Biochemist: The target is bacterial bS16, a protein of the small ribosomal subunit. Its sequence is: MAVKIRLQRFGKKKQPFYRIVVADSREPRDGKYIESVGWYNPLPEPMQIEIKEDRVIHWLKKGAIPTDTVKALLRRKGIWLKWSLMKQGKDEAFIQAEYEKWLQLQVNREKREKEKKERSRLRKKQKKESGSEQGEAPSQEG

The starting design is a 78-residue minibinder: SFEDDLREAREIVEFFGREMEETKEWMLEVIEEGRSGEISPEEFVRDFRLALRVYKNHAKHSANMLEEFLDEIEERRQ

Folding the sequences together gives this model.
Amino acid sequence: MAVKIRLQRFGKKKQPFYRIVVADSREPRDGKYIESVGWYNPLPEPMQIEIKEDRVIHWLKKGAIPTDTVKALLRRKGIWLKWSLMKQGKDEAFIQAEYEKWLQLQVNREKREKEKKERSRLRKKQKKESGSEQGEAPSQEG
Amino acid sequence: SFEDDLREAREIVEFFGREMEETKEWMLEVIEEGRSGEISPEEFVRDFRLALRVYKNHAKHSANMLEEFLDEIEERRQ
Repeated sequence: MAVKIRLQRFGKKKQPFYRIVVADSREPRDGKYIESVGWYNPLPEPMQIEIKEDRVIHWLKKGAIPTDTVKALLRRKGIWLKWSLMKQGKDEAFIQAEYEKWLQLQVNREKREKEKKERSRLRKKQKKESGSEQGEAPSQEG
Repeated sequence: SFEDDLREAREIVEFFGREMEETKEWMLEVIEEGRSGEISPEEFVRDFRLALRVYKNHAKHSANMLEEFLDEIEERRQ
């Protein structure tokens, strides 16, 4: 019997909320599920994502297959890295060391993203001060 | 494999694309509710900001996942 880890839309119109659920693959996408192992709430600022790592790992060990979207969420939280190393037979000390390296890379990415946004904002200011009538960039942050 | 990478990127784009489309429809409904008089201007601003926030959060979430994914591809090809 195949078990999937997938996003389930929960909540009503104008109040989206998503659960990360473990479910029998034969169940409809929004049907019954075995366990909720996390959630994604896009309503607050900042958005909220919670993943129960130990429960996800438990189900992965039992052969649960995440959808590609869930796998991407697990990567963003470093859980997929840990799982991949566990499958290779690496011990906990090695996994923790690799996870800490990965965390440092995330800090550097955030720093680079902030620098990119600042340069883009400065270019728009320079273009605007030169009298260009080219369109202004959206005010939303990426 | 690169084909697996392409499939994964497509699914992320499609998932958040659908969610952002639904949020766009939500924003359009709020505009129409304001036009029809179903909600006050104060209610319009409040409701539209909420929908806009959800739109922005979907966009941020998908972009973060895709950028991280692209960085991983580049690292593998180094």

What is the site like?

Structural biologist: The binder's two helices cover a largely nonpolar patch that includes the target's Tyr18, Tyr40, Pro42, Leu43, Ala72 and Leu73. Around it lie the basic Lys13, Lys14, Arg75, Arg76 and Arg109, and the acidic Asp68. All structures and outcomes here are computed, with no experiment behind them.

Biochemist: How does the variant V54S+H58T fare?

Structural biologist: In the binder's second helix, Val54 rests on target Pro42 and Leu43, while His58 lies against target Tyr18, Tyr40 and Pro42 and hydrogen-bonds to Tyr40. The pair is computed to be unfavorable, so the start remains the incumbent, our best design so far. No reliable placement of the binder emerges. Smaller polar side chains probably leave this patch poorly covered, though neither swap can be blamed individually.

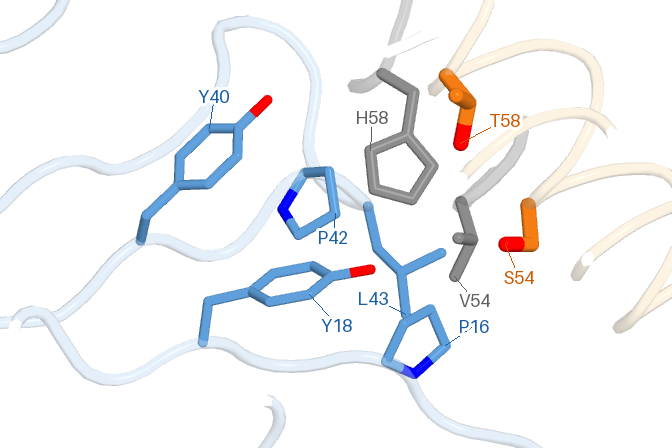
V54S+H58T, with old side chains in gray, new ones in orange, and target Pro16, Tyr18, Tyr40, Pro42 and Leu43 in blue. Each close-up shows one of several predicted models, with close polar atoms joined by dashes; the discussion ignores those that don't recur across predictions.

Biochemist: What about F69L?

Structural biologist: Binder Phe69, further along that helix, only grazes target Arg75. The variant scores above the start and becomes the incumbent. The leucine has no lasting target contact, but binder Glu68 now leans on target Arg76, and binder Glu72 on Arg75. Removing the ring may let these neighbors settle closer.

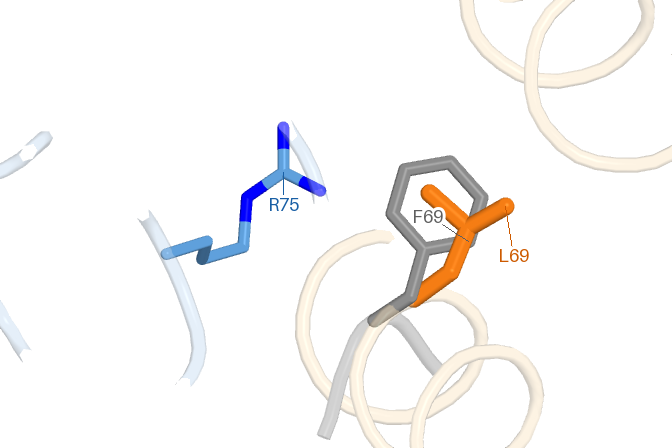
F69L beside target Arg75.

Biochemist: And E29R, in the first helix?

Structural biologist: Binder Glu29 forms a salt bridge with target Lys13. The swap is predicted to be strongly deleterious. The complex can no longer be modelled with confidence, plausibly because a positive side chain now faces target Lys13 and Lys14.

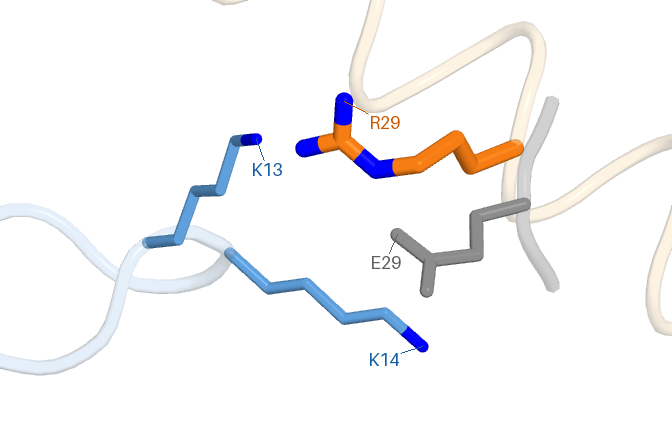
E29R with target Lys13 and Lys14.

Biochemist: What does M65W do?

Structural biologist: Binder Met65 reaches from the second helix to target Ala72, Leu73 and Arg76. With tryptophan, the design is far less likely to bind, by the model. Its position on the target becomes uncertain; the rigid indole is probably too large for the space between the helices.

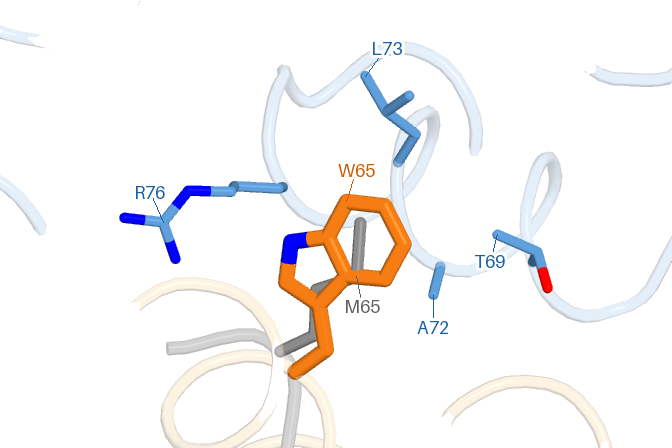
M65W among target Thr69, Ala72, Leu73 and Arg76.

Biochemist: And M65L?

Structural biologist: This replaces the same methionine against target Ala72, Leu73 and Arg76. It is predicted to be beneficial and is carried forward. Leucine keeps those partners, and binder Glu68 gains packing against target Arg109. Compact and less flexible than methionine, leucine may fill the space at a smaller cost in lost motion.

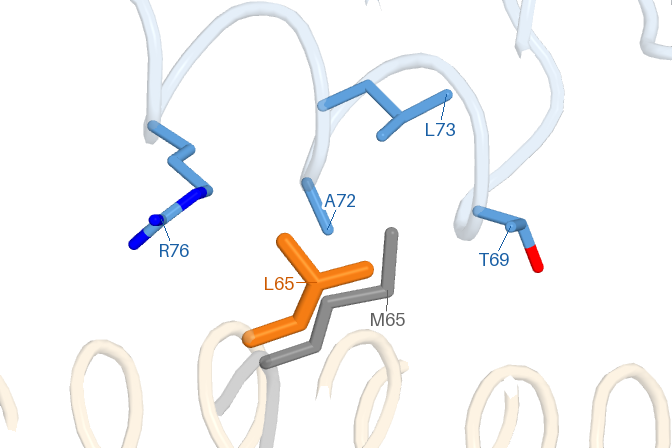
M65L among target Thr69, Ala72, Leu73 and Arg76.

Biochemist: What happens with E33P?

Structural biologist: Binder Glu33, late in the first helix, pairs with target Lys14. The swap is predicted to be neutral, and the incumbent stays. Proline makes no persistent target contact, which suggests that this outlying salt bridge contributes little and that the helix end tolerates some distortion.

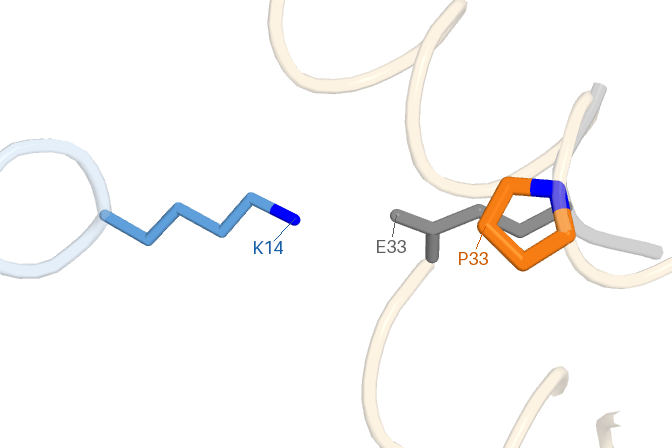
E33P near target Lys14.

Biochemist: How about E8D+E67D?

Structural biologist: Binder Glu8, in the first helix, forms a salt bridge with target Arg75; binder Glu67, in the second, just brushes target Glu113. The variant scores far below the incumbent. Binder Asp8 keeps the bridge but presses against the like-charged target Asp68, while binder Asp67 has no stable partner. Binder Glu11 also loses a hydrogen bond to target Thr69, and binder Glu72 its packing on Arg75. Repulsion is a plausible cause, but this variant cannot separate the swaps.

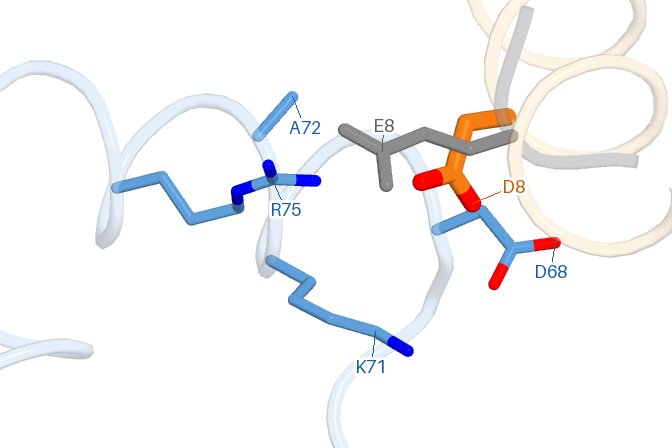
E8D with target Asp68, Lys71, Ala72 and Arg75.

Biochemist: What comes of I12M?

Structural biologist: Binder Ile12, in the first helix, sits on target Ala72. Methionine there is computed to be highly unfavorable. It still touches Ala72, but contacts lapse elsewhere: binder Glu11's hydrogen bond to target Thr69, and the packing of binder Lys60 and Glu68 on target Met47 and Arg109, respectively. The longer side chain may shift how the whole binder sits.

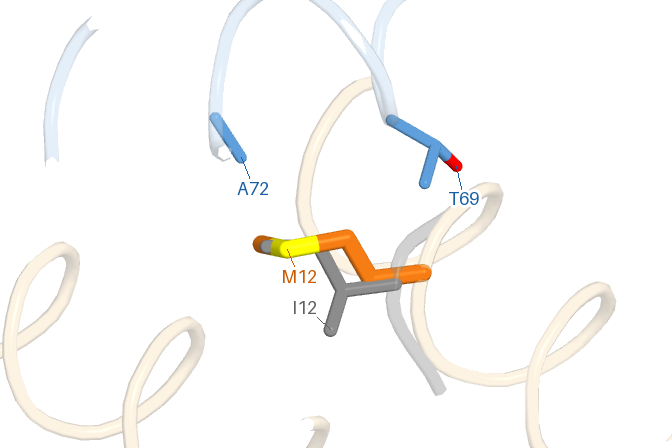
I12M next to target Thr69 and Ala72.

Biochemist: And E8F?

Structural biologist: Binder Glu8 is the acid bridging to target Arg75. This swap is predicted to be very harmful. The ring lies against target Asp68, Lys71 and Arg75 but cannot form a salt bridge, and binder Glu11 loses its hydrogen bonds to the backbone of target Asp68 and Thr69. Extra packing apparently cannot replace those polar interactions.

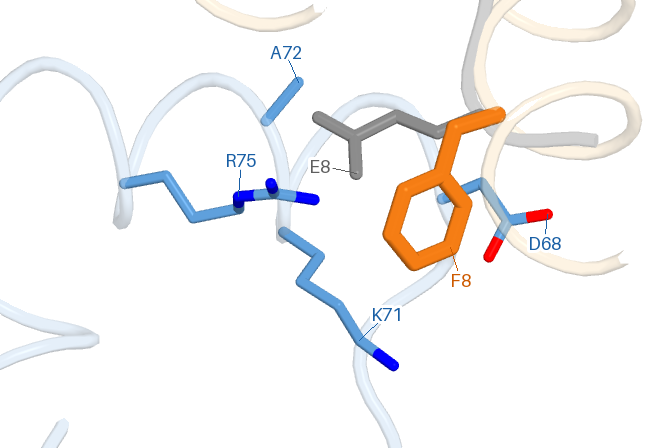
E8F with target Asp68, Lys71, Ala72 and Arg75.

Biochemist: What about E68D, at the binder's own position 68?

Structural biologist: That second-helix glutamate lies along target Arg76 and Arg109, forming a salt bridge only with Arg109. The variant is more likely to bind, by the model, and takes over as incumbent. Aspartate bridges to both arginines, so the shorter side chain seems to place its charge better between them.

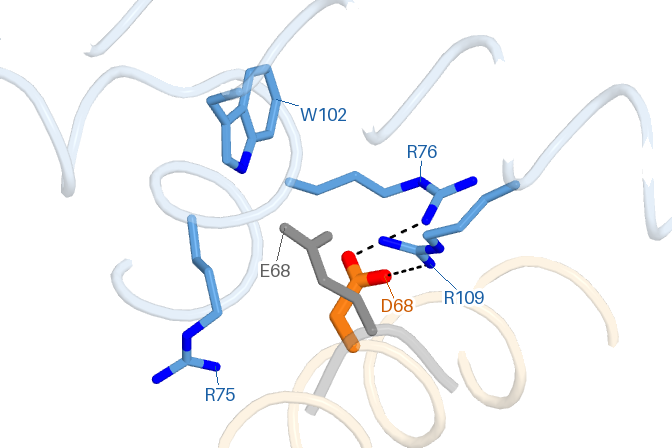
E68D with target Arg75, Arg76, Trp102 and Arg109.

Biochemist: How does E29D compare with that design?

Structural biologist: In the incumbent, binder Glu29 pairs with both target Lys13 and Lys14. The variant scores about level and is not kept. Aspartate bridges only to Lys13. Taken with the arginine result, this suggests that charge matters more here than reach.

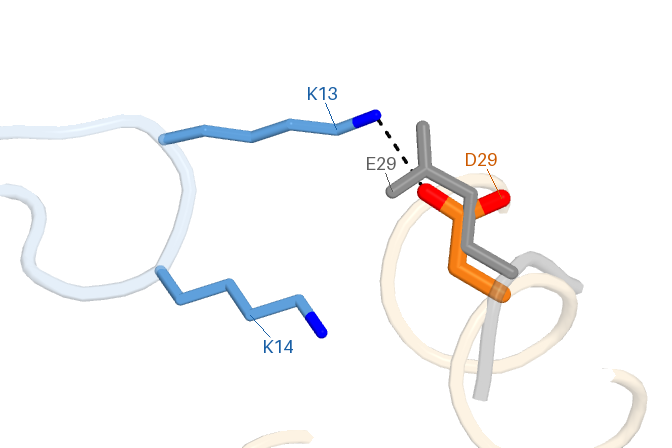
E29D with target Lys13 and Lys14.

Biochemist: What does E11F change?

Structural biologist: Binder Glu11 touches target Thr67 and Asp68, and hydrogen-bonds to Thr69 and the backbone of Asp68 and Thr69. The swap is predicted to be harmless, with no gain, so glutamate stays. Phenylalanine retains only packing on target Asp68. Relief from having two acids close together may offset the lost hydrogen bonds.

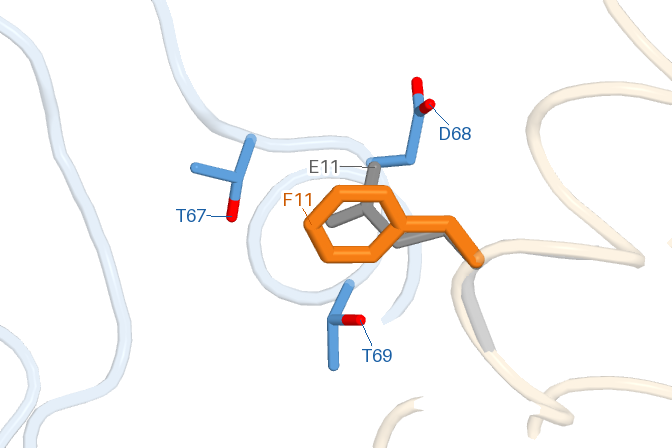
E11F beside target Thr67, Asp68 and Thr69.

Biochemist: And E8D by itself?

Structural biologist: Binder Glu8 now rests on target Asp68 while bridging to Arg75. Shortening it is predicted to be severely deleterious. Aspartate puts its charge near target Asp68, the bridge disappears, and binder Glu72 stops packing on Arg75. This swap could therefore account for the earlier double variant's result. The bridge survives in that one, so the likelier shared cause is crowding of like charges.

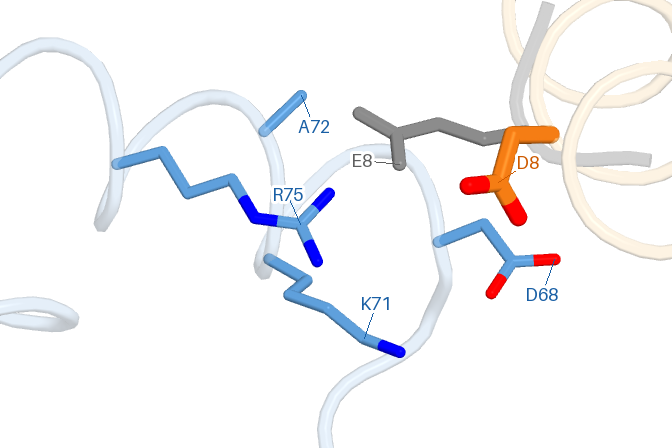
E8D amid target Asp68, Lys71, Ala72 and Arg75.

Biochemist: Where does D71P land?

Structural biologist: Binder Asp71, in the second helix, makes a salt bridge with target Arg109. The variant scores below the incumbent. Proline holds no regular contact with the target and, lacking a backbone amide hydrogen, may also disturb the helix beside binder Asp68 and Glu72.

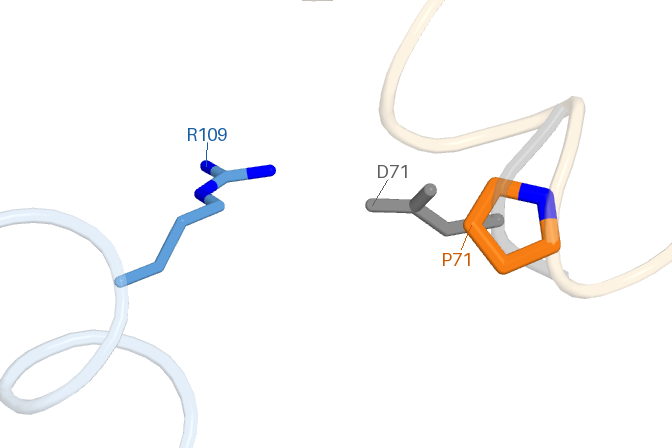
D71P near target Arg109.

Biochemist: What about H61L+D71Y?

Structural biologist: Binder His61 nestles among target Tyr40, Met47, Ile49 and Leu73, and binder Asp71 has that bridge to Arg109. Together the swaps are predicted to be helpful, and both enter the incumbent. Leucine keeps the histidine's partners, while tyrosine trades the bridge for packing on Arg109. Leucine probably suits the greasy pocket better, and aromatic rings often lie well against arginine, but neither swap appears alone, so the credit cannot be divided.

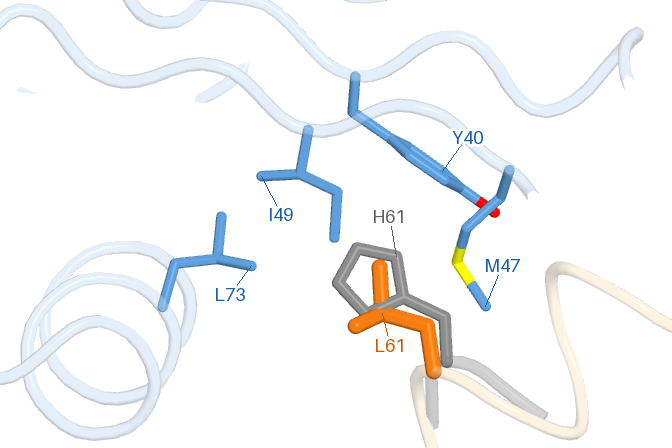
H61L among target Tyr40, Met47, Ile49 and Leu73.

Biochemist: How does E33D fare?

Structural biologist: Binder Glu33 still pairs with target Lys14. The change is computed to be neutral and is left out. Aspartate hardly reaches the lysine, so, as with proline, the bridge looks dispensable.

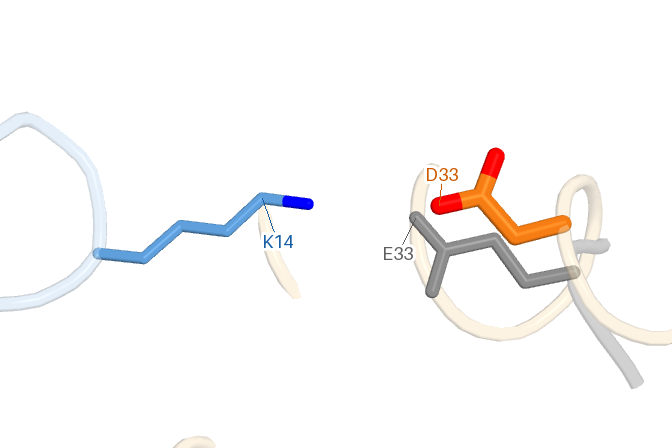
E33D near target Lys14.

Biochemist: And R7Y?

Structural biologist: Binder Arg7, early in the first helix, forms a salt bridge with target Asp68. The variant scores about the same as the incumbent, which stays. Tyrosine only skims that aspartate; binder Phe16 gains contact with target Thr69, while binder Glu11 loses a hydrogen bond to it. These changes may roughly cancel.

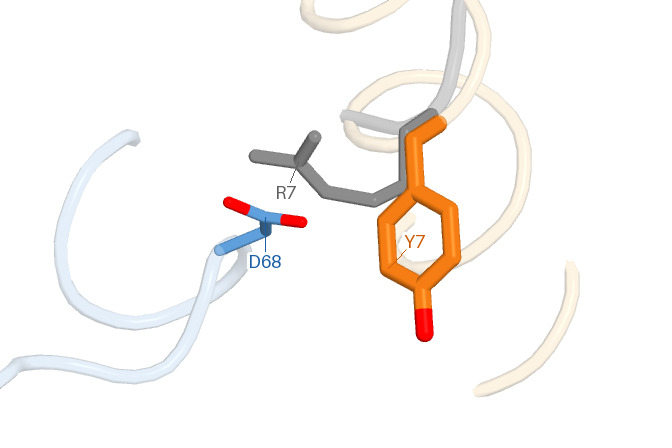
R7Y beside target Asp68.

Biochemist: Which design comes out best overall?

Structural biologist: The one carrying H61L+M65L+E68D+F69L+D71Y, all in the second helix. It scores far above the start, and its interface is predicted with confidence. Its sequence is: SFEDDLREAREIVEFFGREMEETKEWMLEVIEEGRSGEISPEEFVRDFRLALRVYKNHAKLSANLLEDLLYEIEERRQ

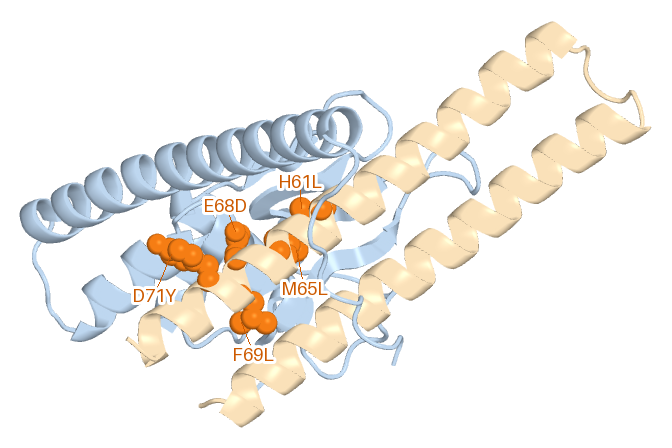
The whole final complex, with the target in pale blue, the binder in pale orange and side chains that differ from the start as orange spheres.

Biochemist: So what does this target want from a binder?

Structural biologist: The predictions favor a closely fitted nonpolar center with well-placed acids around it. In the center, binder Leu61 and Leu65 cover the surface running from target Tyr40 to Ala72 and Leu73, with binder Ile12 alongside. Binder Val54 and His58 cover the region around target Pro42. Binder Phe15 and Trp26 add modelled packing, though no variant probes them.

At the rim, the predictions favor glutamate at binder position 8, reaching target Arg75; either acid at binder position 29, facing target Lys13; and aspartate at binder position 68, between target Arg76 and Arg109. They also prefer leucine to phenylalanine at binder position 69, and support binder Tyr71 in company with Leu61. Binder positions 7, 11 and 33 tolerate the swaps tried, so a visible salt bridge or hydrogen bond need not be essential.

On the binder, they argue against tryptophan at 65, methionine at 12, small polar residues at 54 and 58 together, a positive charge at 29, a shorter acid or an aromatic ring at 8, and proline at 71.